A NUDIX hydrolase from Edaphocola poses a problem of mixed chemistry. At the site considered here, aromatic and aliphatic side chains lie among charged and amide groups, so a binder must cover nonpolar surface while giving the polar groups partners to replace water. The binder is a nanobody, and both chains are numbered sequentially rather than by an antibody convention. Every structure and every effect on binding comes from computational prediction, not measurement.

Target sequence: MSTLFNVRVYGIVINEQQEVLLSEEQYGKHHFVKFPGGGLDYGEGAIECIHREFEEELCLRIKHCTHFYTTDFFQKSMMDDTQIISIYYIVELEEGQEIPAHSDTGILYFHPINESLESKLSLPIDKVVGRMLENKV

Starting nanobody: QVQLQESGGGLVQAGGSLRLSCAASGSIEGIIMLTWYRQAPGKQREWVATMLGNGRTFYASSVEGRFTLSRDNAKNTVYLQMNSLKPEDTAVYYCNLLEVDGDYWGQGTQVTVSS

Modelled complex:
Amino acid sequence: MSTLFNVRVYGIVINEQQEVLLSEEQYGKHHFVKFPGGGLDYGEGAIECIHREFEEELCLRIKHCTHFYTTDFFQKSMMDDTQIISIYYIVELEEGQEIPAHSDTGILYFHPINESLESKLSLPIDKVVGRMLENKV
Amino acid sequence: QVQLQESGGGLVQAGGSLRLSCAASGSIEGIIMLTWYRQAPGKQREWVATMLGNGRTFYASSVEGRFTLSRDNAKNTVYLQMNSLKPEDTAVYYCNLLEVDGDYWGQGTQVTVSS
């Protein structure tokens, strides 16, 4: 039994064509499309976390990030007995970097910020963010 | 299951005001966001305004400064105050409520702005 929190930190990278960076992962026959990021480790802050996740998973360095959204409703993990808090940052990458087409976890690509974005995203919390981006929130 | 009912639409002359209501069958205190959209004949549905669960509001540029969202938690209702109405605001207005357990739509209310 656990009453612990599971804090996730994600980055929203938008290019000049108003497209957002997504990570498409496949496990068996299931596809997961999400924003890049991951779990907060004990001993780091949220900004340190998004820098670490981008460097470790994507080999990308962040120049600047700005808070976008933190989930403000209760959500319990479906996998264990933790409460989920998700934190989203708008991320500006350092110049001169190539965004890899493949990461250790999947395929990276830009998707238009249009009416199809929310339906493209797999996780309920990410769909909320997708709708916010669609609505220019 | 949440049911939404829009009301407050009607015919109004240009420059006039209307207040739309989106009444929910249950509490709105735990919502993720409530959004107003509108759809004029022959056009695609268009985003108008959004209220997040924490009360922050956002508006499309075409209505900013003229439309204002507010809410009454005791009545489980969100309002869209529409001032300085223009013929271009003529449309069916829909509210949409996003909660943890679902995405809910009202049936719409007609707003007609005459010159």
């Amino acid at each position: 039994m656990s009453t612990l929190f599971n804090v996730r930190v994600y980055g929203i990278v938008i290019n000049e064509q108003q497209e957002v960076l997504l990570s498409e992962e496949q496990y068996g026959k299931h596809h997961f499309v999400k924003f890049p990021g991951g779990g907060l480790d004990y001993g780091e802050g949220a900004i340190e976390c998004i820098h670490r996740e981008f460097e470790e998973e994507l080999c990308l360095r962040i120049k600047h990030c700005t808070h976008f959204y933190t989930t403000d409703f209760f959500q319990k993990s479906m996998m264990d007995d933790t409460q989920i808090i998700s934190i989203y940052y708008i991320v500006e990458l350092e110049e001169g970097q190539e965004i890899p087409a493949h990461s250790d976890t999947g395929i990276l690509y830009f998707h238009p910020i249009n009416e199809s974005l929310e339906s493209k995203l797999s996780l309920p919390i990410d769909k909320v963010v997708g709708r916010m981006l669609e609505n220019k929130v | 299951q949440v049911q939404l009912q829009e009301s407050g639409g009607g015919l109004v002359q240009a420059g006039g005001s209307l207040r739309l209501s989106c009444a929910a069958s249950g509490s709105i205190e735990g919502i993720i966001m409530l959004t107003w959209y509108r759809q004029a004949p022959g056009k695609q549905r268009e985003w108008v305004a959004t209220m997040l669960g924490n009360g922050r509001t956002f508006y499309a540029s075409s209505v900013e400064g003229r439309f204002t969202l507010s809410r009454d938690n005791a009545k489980n209702t969100v309002y869209l105050q529409m001032n300085s109405l223009k013929p271009e605001d003529t449309a069916v207005y829909y509210c949409n409520l996003l909660e943890v357990d679902g995405d809910y739509w009202g049936q719409g209310t007609q707003v007609t702005v005459s010159s």

Initially, the binder's I32, L98 and V100 cover the target's F73 and V128, while its M33, N96 and D103 gather around the target's R131. Below, mutated residues always belong to the binder, and their contact partners to the target.

## Round 1: V100I and D101Y

In CDR3, V100 rests on F73 and D101 has no steady partner. With V100I and D101Y, the modelled interaction gets much stronger, and the pair is kept.

I100 reaches P124 as well as F73, and Y101 grazes P124. Elsewhere, binder Y37 gains a hydrogen bond to N135 and binder T50 meets V137, while L52 loses its packing against M132. Added nonpolar surface near the proline probably helps, though neither mutation can be credited alone.

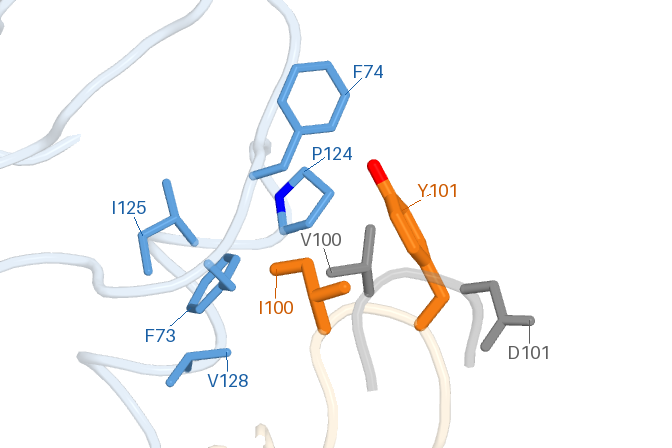
V100I and D101Y near target F73 and P124, with old side chains gray, new ones orange and target residues blue. Throughout, dashed lines are the polar contacts of just the one model drawn; the text goes by what most predictions agree on, which may be fewer bonds.

## Round 2: M33L, R56E, L98F and Y101G

M33 in CDR1 lies against R131 and M132, and L98 in CDR3 against V128 and R131. Y101 grazes P124, and R56 in CDR2 has no steady contact. The four mutations together rank far worse than the running best.

The nanobody docks differently, with L33 on F73, F98 brushing Q75 and K76, G101 brushing M78, and E56 unengaged. Changing two residues that cover R131 may undermine the original arrangement.

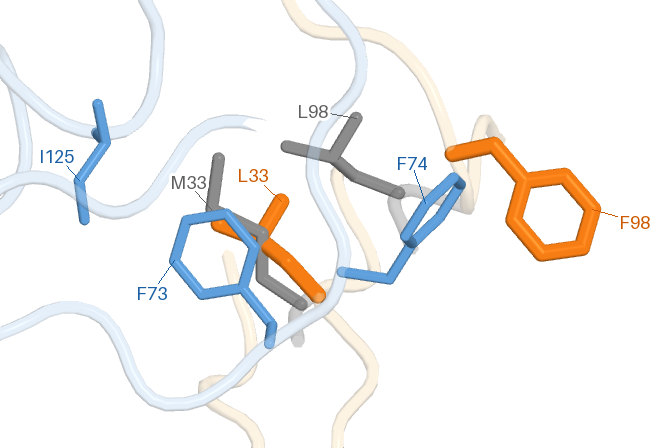
M33L and L98F near target F73, F74 and I125, with the old binder laid onto the new pose.

## Round 3: G53N

G53 in CDR2 makes no lasting contact. G53N is predicted to improve binding and joins the running best. The asparagine has no steady partner either, so contacts do not explain the gain.

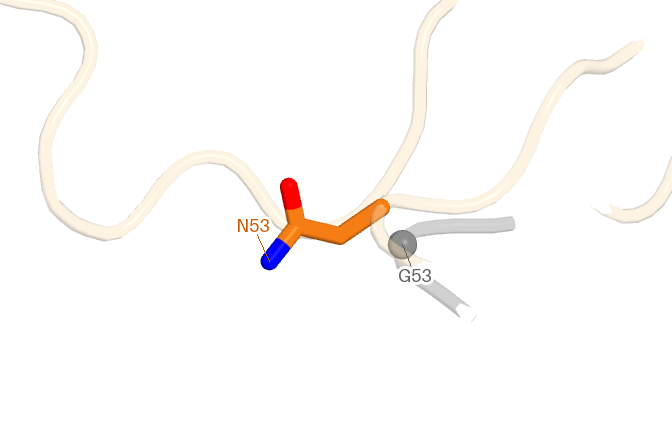
G53N, with no target residue close enough to draw.

## Round 4: F58R

F58 in CDR2 leans on V137, the target's last residue. Predicted binding is much weaker with F58R.

The arginine lies against K136 and V137. Binder T50 gains a hydrogen bond to N135, L52 meets V137, and D103 approaches the target's E118. Like charges, arginine beside lysine and aspartate beside glutamate, may outweigh the added contacts.

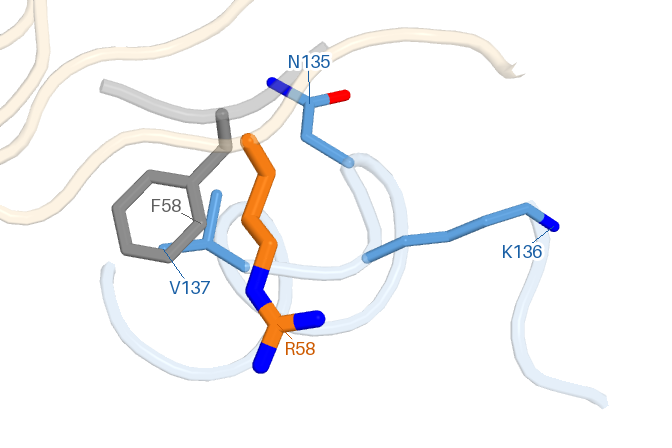
F58R beside target N135, K136 and V137.

## Round 5: F58L

F58L replaces the same ring on V137 with a branched aliphatic group. It ranks far worse, and no reliable pose emerges. Nonpolar character alone is apparently not enough here.

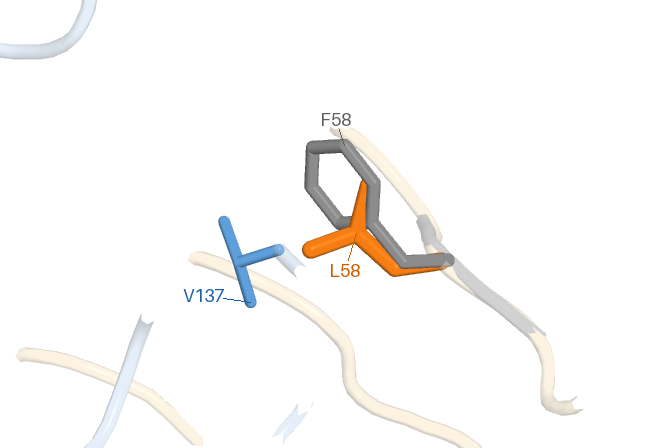
F58L beside target V137, laid onto the earlier pose.

## Round 6: L98T

L98 covers V128 and R131 on a target helix. L98T is predicted to impair binding severely, leaving the nanobody's placement uncertain. Shorter and more polar, threonine probably cannot cover the valine and the arginine's hydrocarbon stem as leucine does.

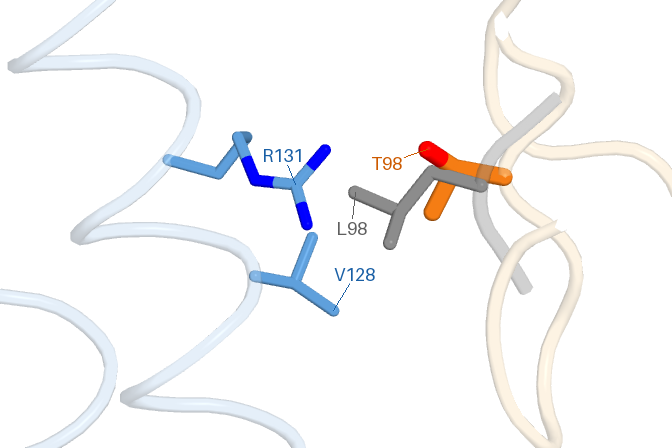
L98T beside target V128 and R131, laid onto the earlier pose.

## Round 7: R56E and Y101G

In the running best, R56 has no steady partner and Y101 rests on P124. With R56E and Y101G, the modelled interaction gets much weaker and has no dependable geometry. Glycine removes a ring from the proline and may loosen CDR3, but the charge reversal could also contribute.

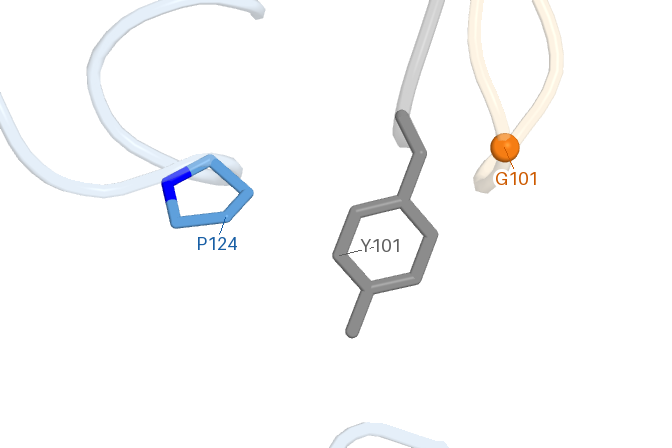
Y101G beside target P124, laid onto the earlier pose.

## Round 8: L52R, N96Q, L98S and E99R

L52 in CDR2 lightly touches M132 and V137. In CDR3, N96 hydrogen-bonds to R131, L98 covers V128 and R131, and E99 is unengaged. This variant ranks far worse and cannot be placed with confidence.

Serine at 98 echoes the threonine result, although an arginine facing nonpolar residues or a lengthened amide at 96 could add to the cost.

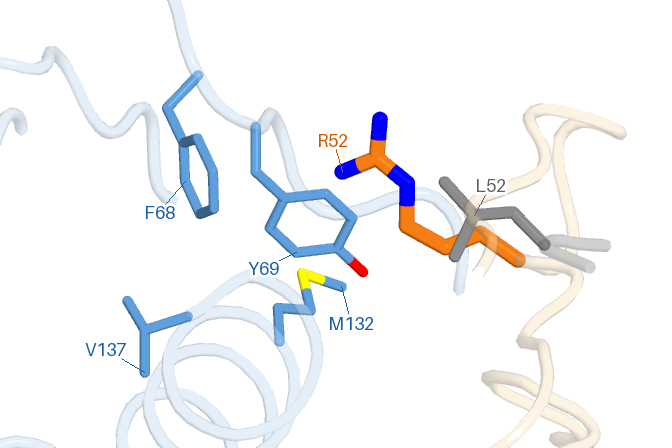
L52R near target F68, Y69, M132 and V137.

## Round 9: I32V

I32 in CDR1 bridges F73 and V128, and I32V trims it by one carbon. Predicted binding is weaker. Valine keeps both partners, which suggests that it fills the space between them less completely.

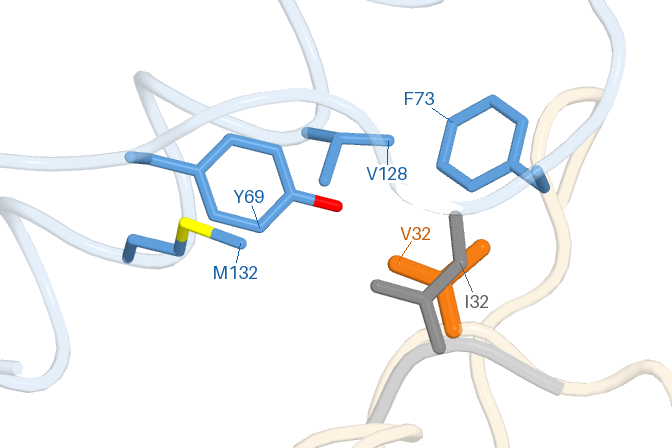
I32V among target Y69, F73, V128 and M132.

## Round 10: I100N and Y101D

I100 now touches F73, P124 and I125, with Y101 also on P124. The two mutations are predicted to impair binding greatly, and no trustworthy pose remains. An amide and a carboxylate would likely give up water for little return on this nonpolar patch.

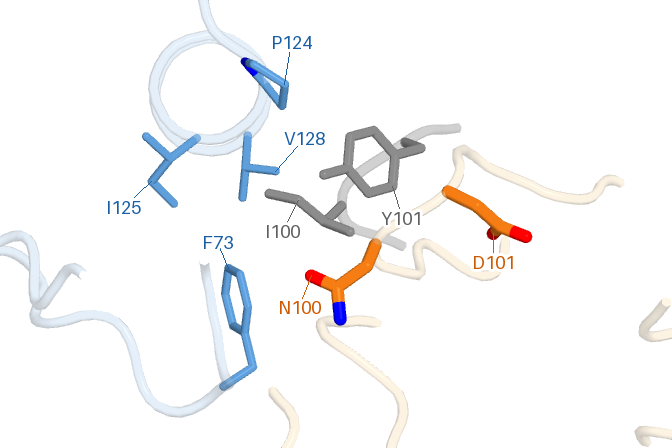
I100N and Y101D near target F73, P124 and I125, laid onto the earlier pose.

## Round 11: I32L, T35N, L98V and Y101L

I32, L98 and Y101 together cover F73, V128, R131 and P124, while T35 in CDR1 skims N135. The combination ranks far worse, with no settled placement. Three of the mutations retain hydrophobic character, so shape may matter, but their effects cannot be separated from that of T35N.

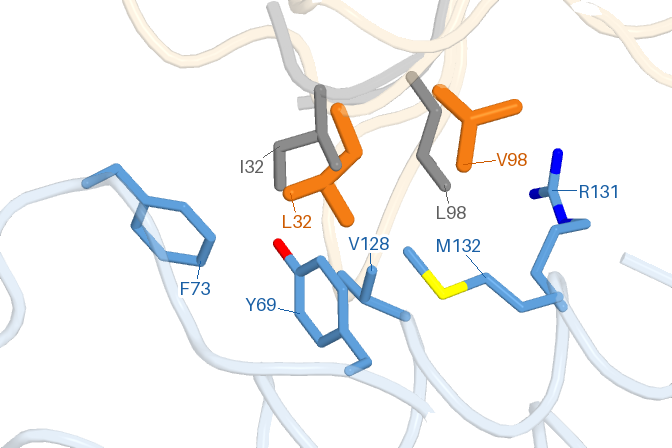
I32L and L98V near target F73, V128 and R131, laid onto the earlier pose.

## Round 12: T50F

T50 in CDR2 sits against V137. With T50F, the modelled interaction gets much weaker.

The ring lands on R131 and M132, and the pose shifts. Binder T35 and Y37 hydrogen-bond to R131, Y37 releases N135, M33 trades M132 for V128, and W47 leaves K136. The added bulk seems to push the binder into a poorer fit despite the new bonds.

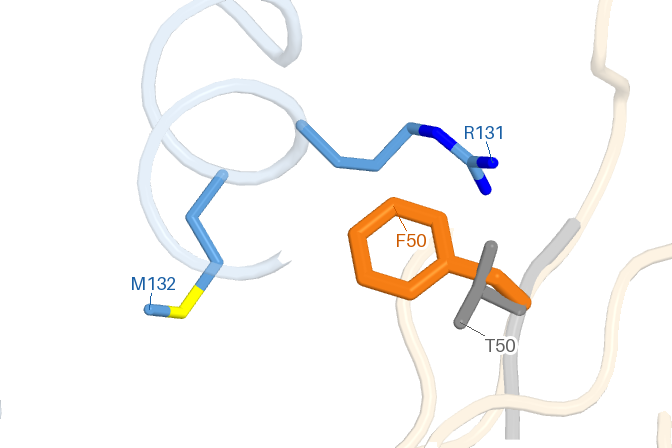
T50F beside target R131 and M132, with the old binder laid onto the new pose.

## Round 13: F58Y and L98R

F58 contacts V137, and L98 contacts V128 and R131. Predicted binding is far weaker after both mutations, and the pose is unresolved. An arginine at 98 would plausibly repel R131, while the tyrosine's share is unknown.

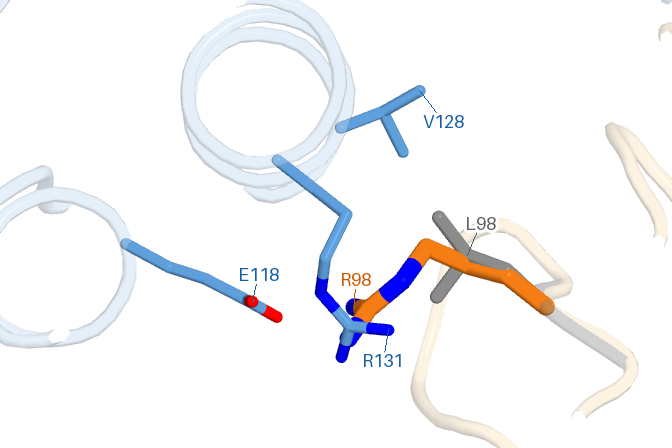
L98R near target E118, V128 and R131, laid onto the earlier pose.

## Round 14: I31F, L52I, F58S and I100L

I31 in CDR1 has no steady contact, L52 skims M132 and V137, F58 leans on V137, and I100 covers F73, P124 and I125. The variant ranks better, and all four mutations enter the running best.

I52 nestles against Y69, M132 and V137. S58 still touches V137 and hydrogen-bonds to the backbone of N135. L100 keeps the same partners, and F31 finds none. Binder T50 and N53 gain hydrogen bonds to N135 and Y69 respectively, and M33 reaches V128. Closer packing and new polar bonds in CDR2 may compensate for the lost ring, though no single mutation is isolated.

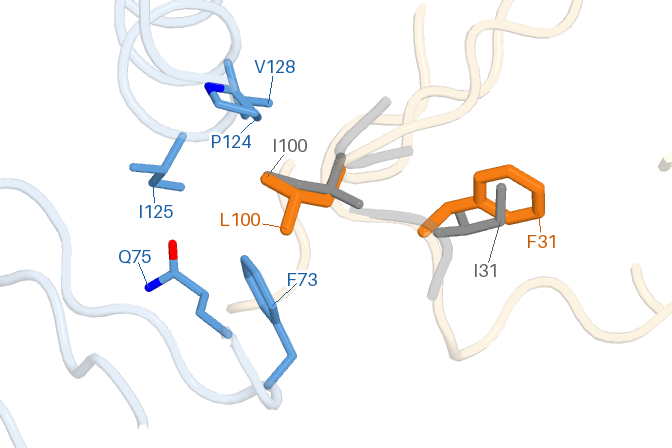
I100L and I31F, with target F73, Q75, P124, I125 and V128.

## Round 15: M33E, N96E, L100G and D103K

M33 spans V128, R131, M132 and N135, and L100 covers the patch around P124. N96 hydrogen-bonds to R131, and D103 forms a salt bridge with it while lying near E118. These mutations rank far worse and yield no credible pose. Lost nonpolar cover and a reversed charge beside R131 are both plausible causes.

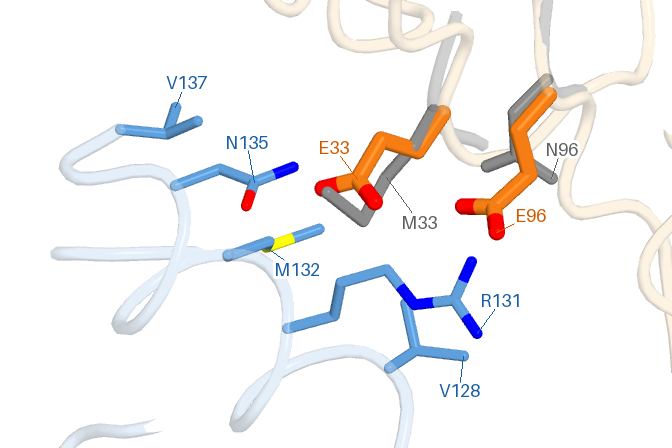
M33E and N96E near target V128, R131, M132 and N135, laid onto the earlier pose.

## Round 16: I52P

I52 touches Y69, M132 and V137. I52P is predicted to impair binding sharply.

Proline retains only V137. Hydrogen bonds from binder N53 to Y69 and from R56 to the backbone of F68 disappear, as does M33's contact with V128. Proline's short reach and constrained backbone probably disturb CDR2 beyond the mutated position.

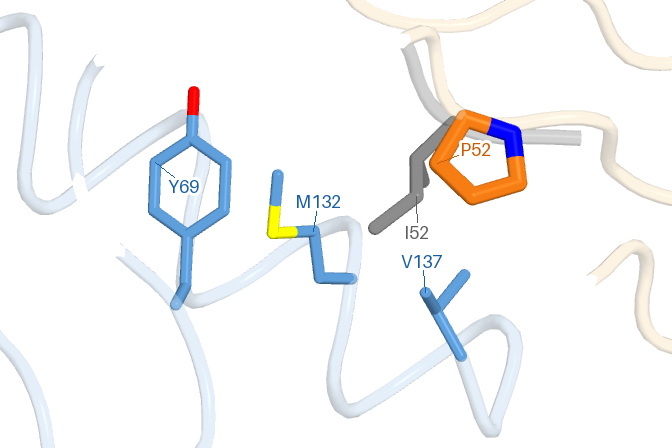
I52P beside target Y69, M132 and V137.

## Round 17: I32W, S58Q, L100F and D103Y

I32 and L100 share F73, S58 bonds to the backbone of N135, and D103 pairs with R131. The modelled interaction gets much weaker with these four mutations, and no clear docking results. The larger rings may crowd the nonpolar patch, and tyrosine cannot preserve the salt bridge.

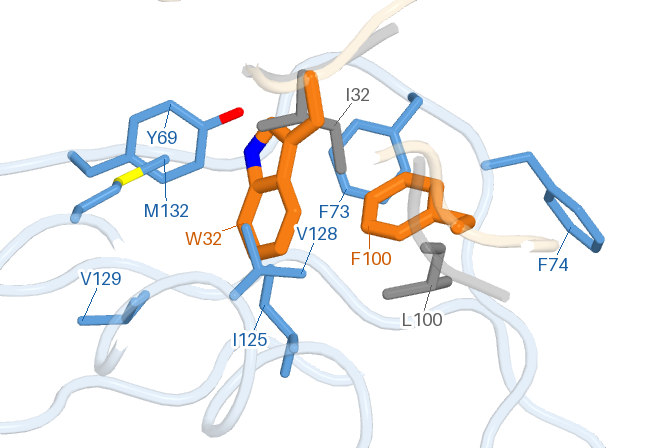
L100F and I32W near target F73, I125 and V128, laid onto the earlier pose.

## What the target asks of a binder

The best design comes from round 14 and ranks far better than the start, with a confidently predicted interface. It carries I31F, L52I, G53N, F58S, V100L and D101Y.

Final nanobody: QVQLQESGGGLVQAGGSLRLSCAASGSIEGFIMLTWYRQAPGKQREWVATMINNGRTSYASSVEGRFTLSRDNAKNTVYLQMNSLKPEDTAVYYCNLLELYGDYWGQGTQVTVSS

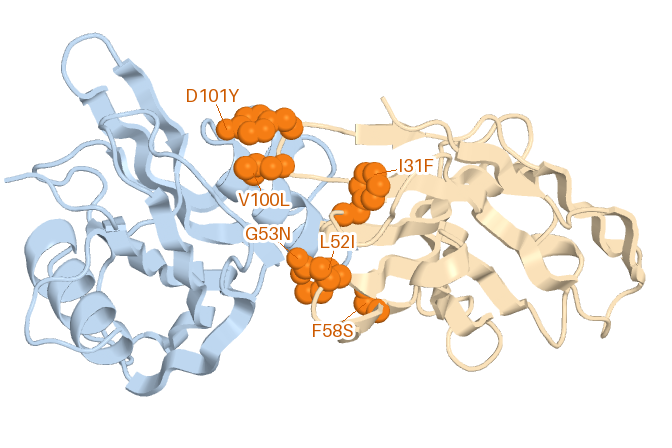
The final complex, with the target pale blue, the binder pale orange and side chains that differ from the start as orange spheres.

The predictions favor medium-sized aliphatic side chains at binder positions 32, 98 and 100, covering the target's F73, P124, I125 and V128, with tyrosine at 101 against the proline. Single mutations support isoleucine at 32 and leucine at 98 most directly. Around the target's R131, they favor methionine at 33 for packing, asparagine at 96 for a hydrogen bond and aspartate at 103 for a salt bridge, although these are tested only in combination.

In CDR2, the favored arrangement has isoleucine at 52 against Y69, M132 and V137, flanked by small hydrogen-bonding residues at 50, 53 and 58. Position 58 follows no simple size rule: phenylalanine outranks leucine and arginine, while serine is seen only alongside other changes. The predictions disfavor bulk at 50, proline at 52, and shortened, polar or charged side chains over the nonpolar patch.